Biochemist: The target is endoribonuclease YoeB from Actinomycetota: MRLDYADRELERKCTDERYMQRKLGAQVAKALKLRITELRYATEMADLLAGTGRWEELSGDLSGKWSARLTANWRLVVRPGEGEAHAVIVVEIVDYHRR

The starting nanobody, numbered sequentially along its chain, is: EVQLVESGGGLVQPGGSLRLSCAASGFTFSNHMMYWVRQAPGKGLEWVSEISLDGSSTKYADSVEGRFTISRDNAKNTLYLQMNSLRPEDTAVYYCAKLEFLRSSGGKAKYSRGQGTLVTVSS

This is the structural model for those sequences.
Amino acid sequence: MRLDYADRELERKCTDERYMQRKLGAQVAKALKLRITELRYATEMADLLAGTGRWEELSGDLSGKWSARLTANWRLVVRPGEGEAHAVIVVEIVDYHRR
Amino acid sequence: EVQLVESGGGLVQPGGSLRLSCAASGFTFSNHMMYWVRQAPGKGLEWVSEISLDGSSTKYADSVEGRFTISRDNAKNTLYLQMNSLRPEDTAVYYCAKLEFLRSSGGKAKYSRGQGTLVTVSS
Repeated sequence: MRLDYADRELERKCTDERYMQRKLGAQVAKALKLRITELRYATEMADLLAGTGRWEELSGDLSGKWSARLTANWRLVVRPGEGEAHAVIVVEIVDYHRR
Repeated sequence: EVQLVESGGGLVQPGGSLRLSCAASGFTFSNHMMYWVRQAPGKGLEWVSEISLDGSSTKYADSVEGRFTISRDNAKNTLYLQMNSLRPEDTAVYYCAKLEFLRSSGGKAKYSRGQGTLVTVSS
């Protein structure tokens, strides 16, 4: 699928390796690159379920979003593109650590 | 601790306007997509709108598009919802939210949200 990004900060985090590593660290950056490769090769969202990225469709009031594991405490959140441009949109890279 | 505090709700006539605010603390606000969600009496939680990290991309539920405007001020850690042309079916408790993945729920995603602000649209 073709990748689009919800804003410019996300685009930089996903496409500029120095920026990605500086903002996310080496471990999260390595996982992010793997998840991006999976998105590029998939023809539809369901293809992601066959991979090792722990992709899942978010349920309930989160409908239309999918998440993948980057590390134990980090997630990549995407949504399918709409219309004739069959894209996946990166919407969030989430740190959910609690103090 | 993550805190989201909604304000600006009240009673308004059909066709009226309200502006909701949400004060955020306990996390890096500018690193999170922010959401407005609502719950009408006797119904489940409904996604209303979302805004990207820097505010450059917004999306709306079909029922509110063209009437509601989401915005954010990252310098003030504040999220806004401008609601125009209000209708009785917009009556709900409105919540400011972000995504959270909690270890206590097996890492499942949920909205982390405030206590909400009540909007009542009635004659």

Structural biologist: The structures here are models, so every effect on binding is a prediction rather than a measurement.

Biochemist: What does the first round's mutation, L53P in the binder's CDR2, do?

Structural biologist: It is predicted to bind worse. Binder L53 rests against target L10 and makes a backbone hydrogen bond to target D7. Proline has no amide hydrogen to donate and could break that bond, though the variant has no reliable pose to confirm it. The starting design remains the incumbent.

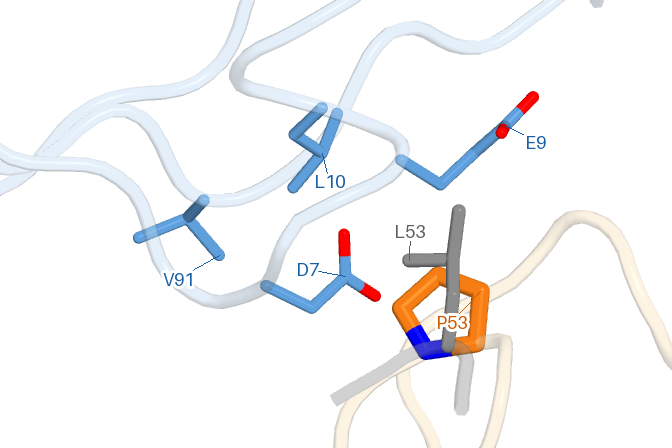
L53P near target D7, E9 and L10, with the old side chain gray, the new one orange and target residues blue. Dashes in these pictures mark polar contacts in a single prediction; the text follows the consensus of the predictions, so the two can differ.

Biochemist: What about D54Q, one position along?

Structural biologist: It outperforms in silico and becomes the incumbent. Binder D54 holds a negative charge close to target D7, and glutamine probably relieves the repulsion while keeping the packing and backbone hydrogen bond. Binder S52 and the backbone of binder S56 now hydrogen-bond to that aspartate too. Elsewhere, binder H32 gains a contact with target V94 as binder F101 loses one.

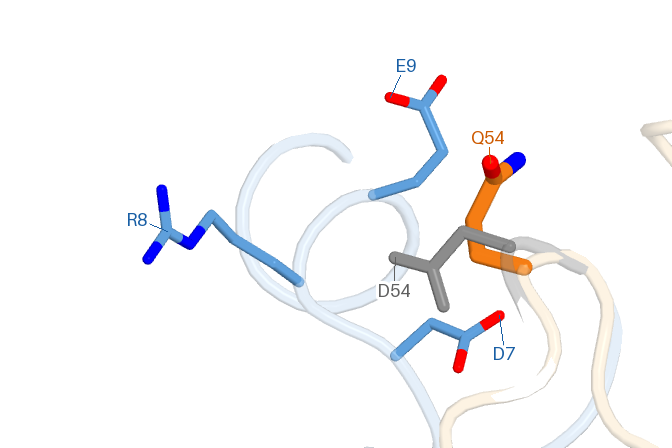
D54Q beside target D7, R8 and E9.

Biochemist: How does S52G/L53F fare in the same loop?

Structural biologist: It is far inferior by the score. Binder S52 touches target A6 and hydrogen-bonds to target D7, while binder L53 meets target L10. The variant cannot be placed with confidence. Glycine removes the hydroxyl and phenylalanine adds bulk, and either could be responsible.

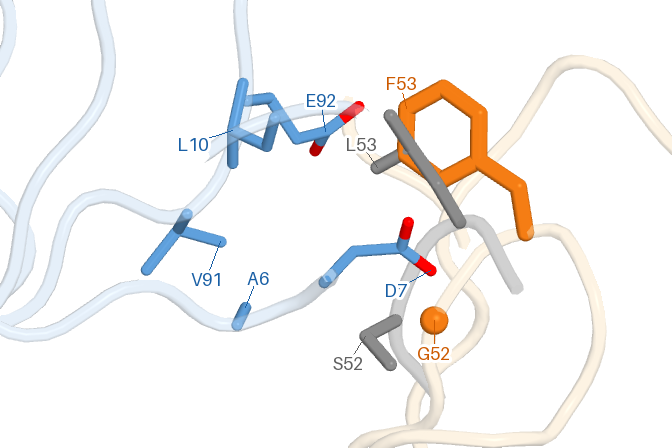
S52G/L53F among target A6, D7, L10, V91 and E92.

Biochemist: And S52R/L99Y, which spans CDR2 and CDR3?

Structural biologist: That pair is predicted to destabilize the complex greatly, and no dependable pose emerges. A long, charged arginine replaces the serine beside target A6 and D7, and tyrosine replaces a leucine nestled against target L62 and V77. Crowding is plausible at both sites, but this round cannot separate them.

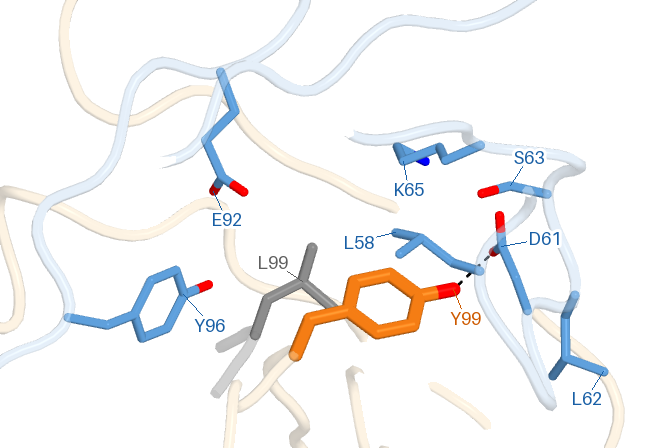
L99Y with target residues including L58, D61, L62 and K65.

Biochemist: What happens with L102I in CDR3?

Structural biologist: Predicted binding is essentially unchanged, so the incumbent stays. Binder L102 has a backbone hydrogen bond to target Y96, whereas isoleucine makes no lasting contact. Binder M33 gains packing against target E92 and binder H32 loses target V94, so these small shifts may offset one another.

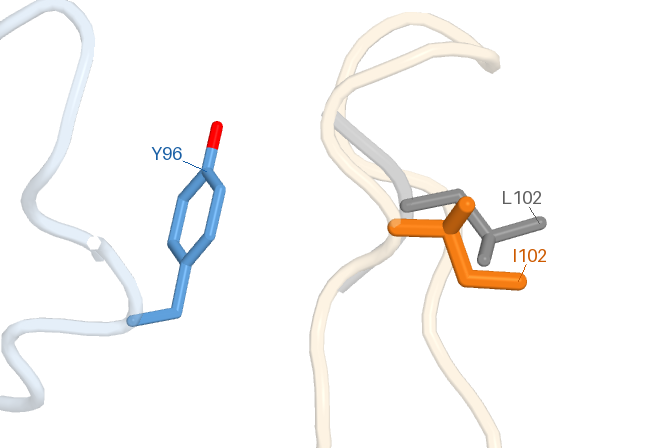
L102I next to target Y96.

Biochemist: Back in CDR2, what does S57V do?

Structural biologist: It underperforms in silico. Valine touches target A6 just as serine does, but neighboring binder S56 trades its backbone hydrogen bond to target D7 for a bond to the backbone of target A6. The branched side chain may disturb the loop's hold on the aspartate, a cost that extra packing by binder M33 and F101 apparently fails to cover.

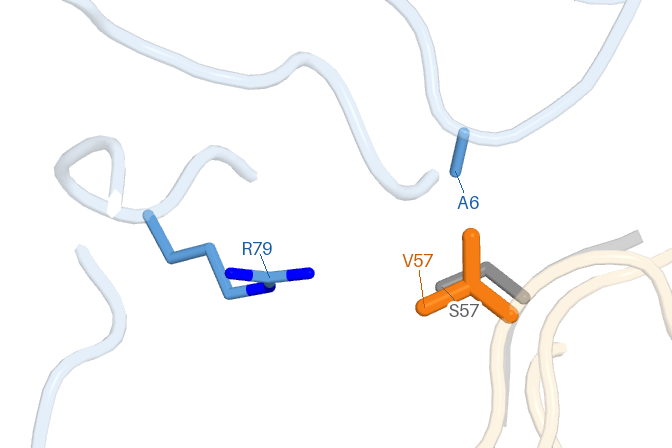
S57V near target A6 and R79.

Biochemist: What about S52V?

Structural biologist: It is predicted to bind much worse, with no trustworthy placement on the target. This single mutation shows that binder position 52 matters in itself. Valine cannot reproduce serine's side-chain hydrogen bond to target D7, and its branching may fit poorly beside target A6.

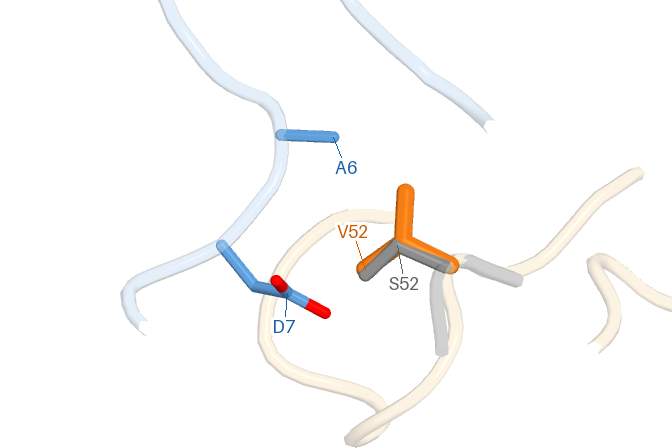
S52V beside target A6 and D7.

Biochemist: How does L53Y/L102N compare with the incumbent?

Structural biologist: It is inferior by the score. The tyrosine keeps leucine's contacts, adds packing against target D7, E9 and E92, and hydrogen-bonds to the backbone of target I93. However, binder N102 loses the backbone bond to target Y96, binder S56 loses its backbone bond to target D7, and binder H32 leaves target V94. A broader footprint for one residue evidently guarantees nothing, though neither mutation can be blamed alone.

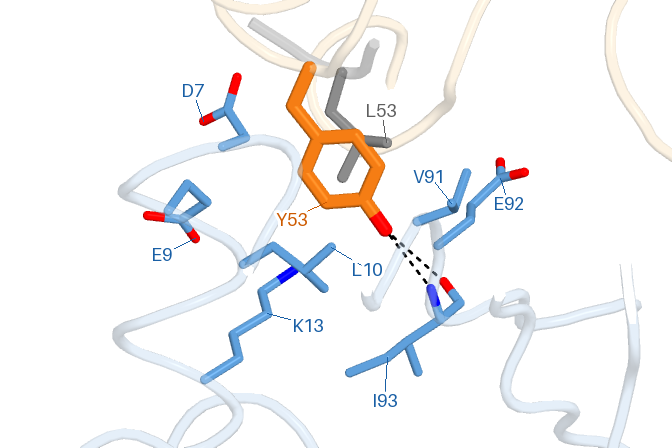
L53Y among target D7, E9, L10, E92 and I93.

Biochemist: What comes of F101Y in CDR3?

Structural biologist: It underperforms badly in silico. Binder F101 lies against target S67, R75, V77 and Y96, with a backbone hydrogen bond to the last. The added hydroxyl may lack room or a polar partner there, but the variant's pose is too uncertain to tell.

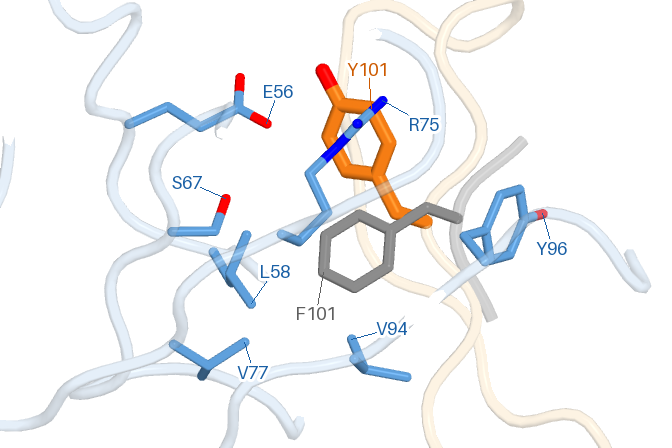
F101Y, laid onto the earlier design's pose, among target S67, R75, V77 and Y96.

Biochemist: And M33I, in CDR1?

Structural biologist: This one is predicted to destabilize the complex. Isoleucine retains methionine's contact with target V91 and backbone hydrogen bond to target E92, and adds packing against that glutamate. Those local contacts don't explain the result. Binder S56 again swaps its bond to target D7 for one to target A6, which may contribute.

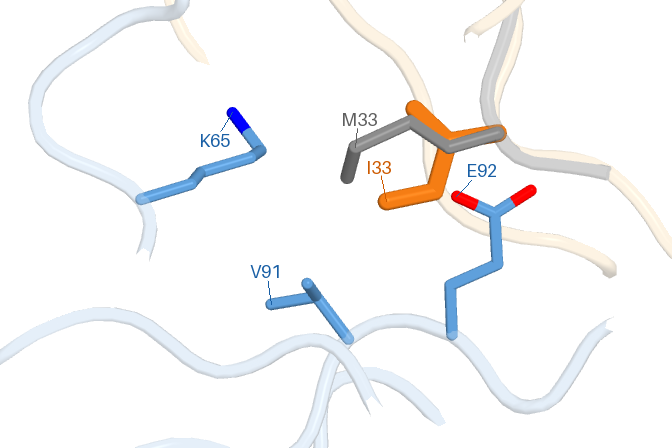
M33I near target K65, V91 and E92.

Biochemist: What does the CDR3 pair S104G/K110I do?

Structural biologist: It is about level by the score and is not carried forward. Binder position 104 has no persistent contact as serine or glycine, and position 110 only grazes target L62 as lysine or isoleucine. Both seem too peripheral for these mutations to matter.

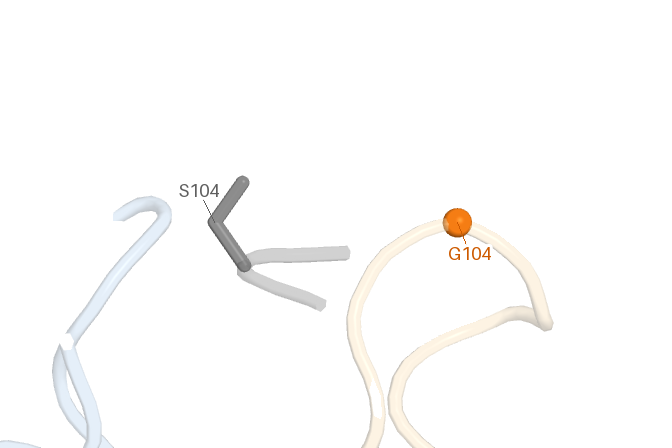
S104G, with the old binder laid onto the new pose and no target residue close enough to draw.

Biochemist: How about G26K in CDR1?

Structural biologist: It is predicted to bind about as well as the incumbent, which stays. Neither glycine nor lysine engages the target steadily, so the new charge appears to have no partner. Binder M33 picks up packing against target E92 without evident benefit.

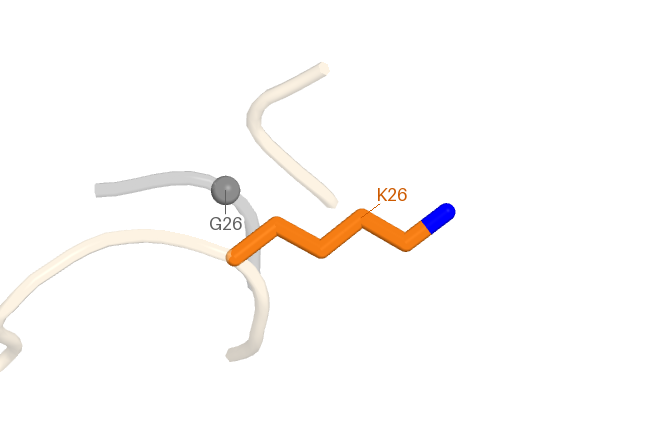
G26K, with no target residue near enough to show.

Biochemist: What is the outcome for M33E/L53A?

Structural biologist: It is predicted to bind better and becomes the incumbent, carrying D54Q along. Binder E33 gives up methionine's contact with target V91 for a salt bridge to target K65, keeping the backbone bond to target E92. Binder A53 no longer reaches target L10, but its backbone still bonds to target D7. Binder H32 also gains target Y96, and binder F101 gains target L58. The new charge pair is an appealing explanation, although neither mutation appears alone, so the credit stays with the pair.

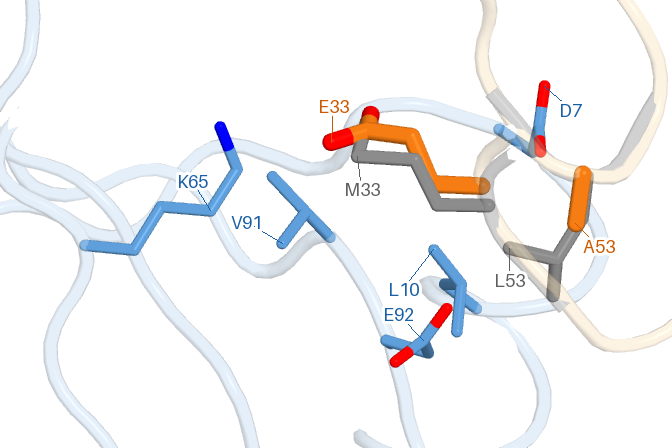
M33E/L53A with target D7, L10, K65, V91 and E92.

Biochemist: From there, what does E33R/E100W do?

Structural biologist: It is far inferior by the score and yields no convincing pose. Arginine removes the salt bridge and would put a positive charge near target K65. Tryptophan replaces binder E100, which lies against target R98. Each mutation takes an acid away from a basic target residue, so lost charge complementarity is a reasonable inference.

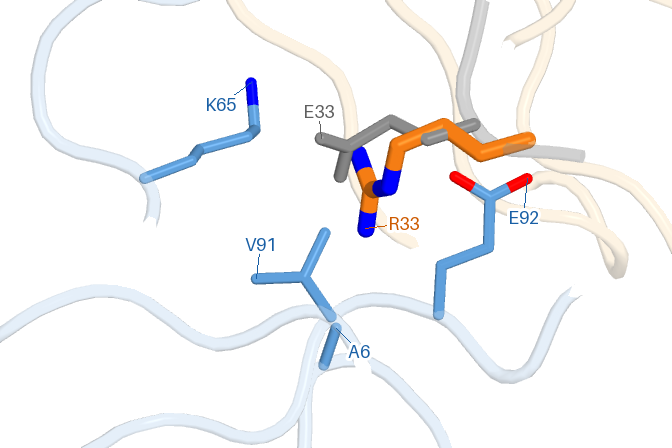
E33R near target K65, V91 and E92.

Biochemist: What about S52L in CDR2?

Structural biologist: Leucine is predicted to destabilize the complex severely, and its contacts cannot be read reliably. Like valine, it offers target D7 no hydroxyl, and it probably needs more space than serine occupies beside target A6.

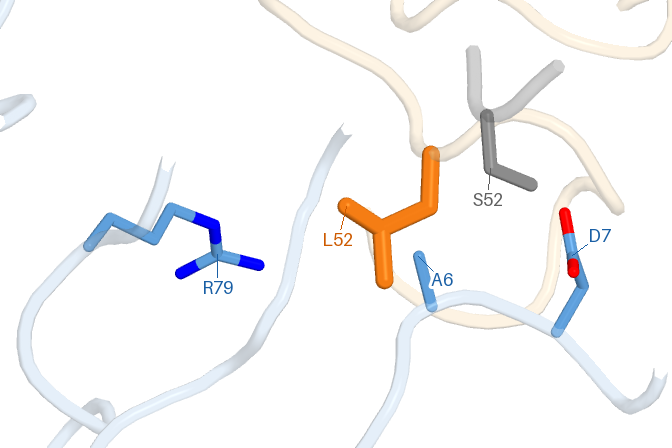
S52L beside target A6, D7 and R79.

Biochemist: And Q54D, which restores the starting residue?

Structural biologist: It underperforms by a wide margin in silico. Aspartate keeps the packing and backbone bond to target D7, but brings like charges together again. Binder S52 and S56 both lose their hydrogen bonds to that residue. This mirrors the D54Q round and suggests that the repulsion unsettles the surrounding network.

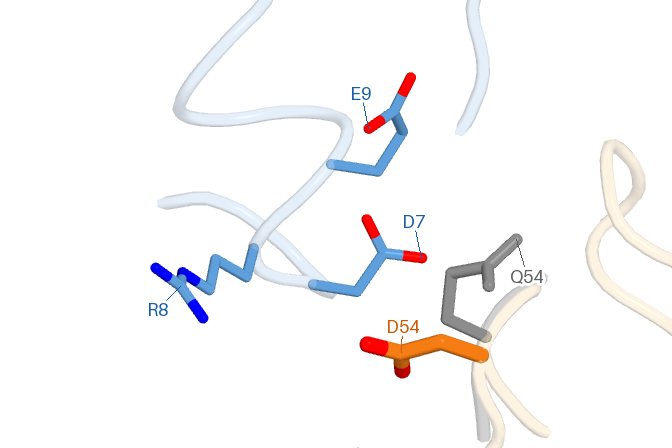
Q54D next to target D7, R8 and E9.

Biochemist: How does S52E fare?

Structural biologist: It is predicted to bind far worse, with no well-defined pose. Glutamate would replace serine's hydrogen bond to target D7 with a longer side chain of the same charge as that aspartate. Polarity alone does not seem to satisfy this position.

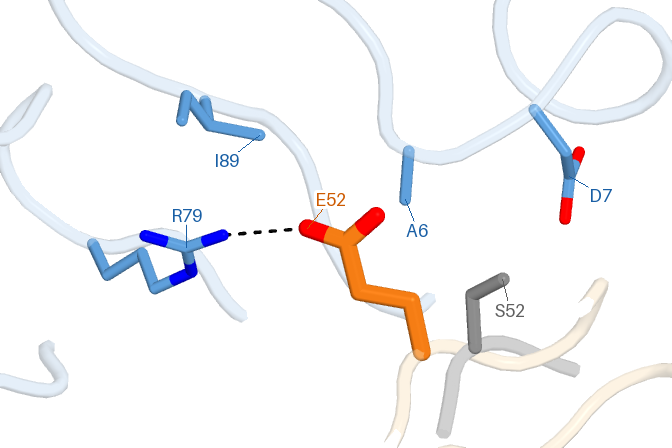
S52E among target A6, D7, R79 and I89.

Biochemist: What happens with K59S/F101V?

Structural biologist: The pair is greatly inferior by the score, and the incumbent stays. Binder K59 forms a salt bridge with target E82, despite also lying against the like-charged target R79. Binder F101 contacts target L58, S67, R75, V77 and Y96. Serine cannot make that bridge, and valine probably underfills the ring's site, but with paired mutations and no credible pose, the cause remains open.

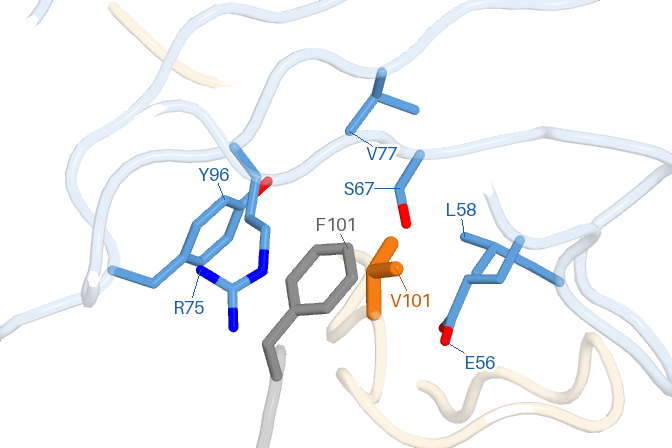
F101V, laid onto the earlier design's pose, among target L58, S67, R75, V77 and Y96.

Biochemist: Which design is best overall?

Structural biologist: The one carrying M33E/L53A/D54Q, which is predicted to bind far better than the start and has a confidently modeled interface. Its sequence is: EVQLVESGGGLVQPGGSLRLSCAASGFTFSNHEMYWVRQAPGKGLEWVSEISAQGSSTKYADSVEGRFTISRDNAKNTLYLQMNSLRPEDTAVYYCAKLEFLRSSGGKAKYSRGQGTLVTVSS

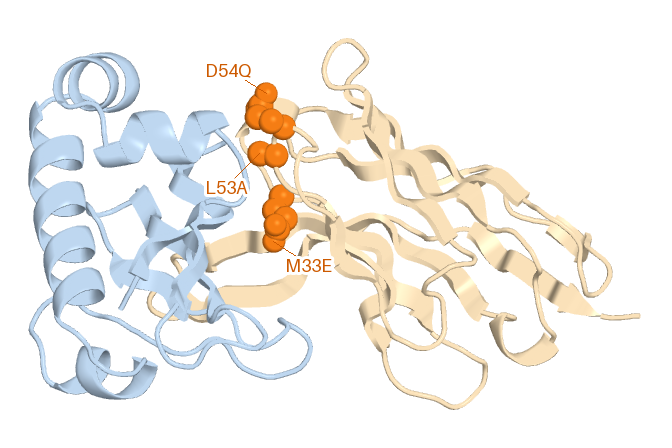
The whole final complex, with the target pale blue, the binder pale orange and the side chains of M33E/L53A/D54Q as orange spheres.

Biochemist: So what does this target want from a binder?

Structural biologist: Around target D7, the predictions favor a CDR2 segment of neutral hydrogen-bond donors: serines at binder positions 52 and 56, plus the backbone of positions 53, 54 and 56. Glutamine suits binder position 54, and alanine suffices at 53, at least alongside binder E33.

They also favor acids facing the target's basic residues, with binder E33 and E50 at target K65, E50 also at target R79, and binder E100 by target R98. Binder K59 supplies the opposite pairing with target E82. In CDR3, they favor hydrophobic packing, with binder L99 against target L62 and V77, and especially phenylalanine at binder position 101.

In the binder, the predictions argue against replacing S52, and against aspartate at 54, proline at 53, valine at 57, isoleucine at 33 and tyrosine at 101. Matching charges and preserving the hydrogen bonds around target D7 appear to count for more than simply adding contacts.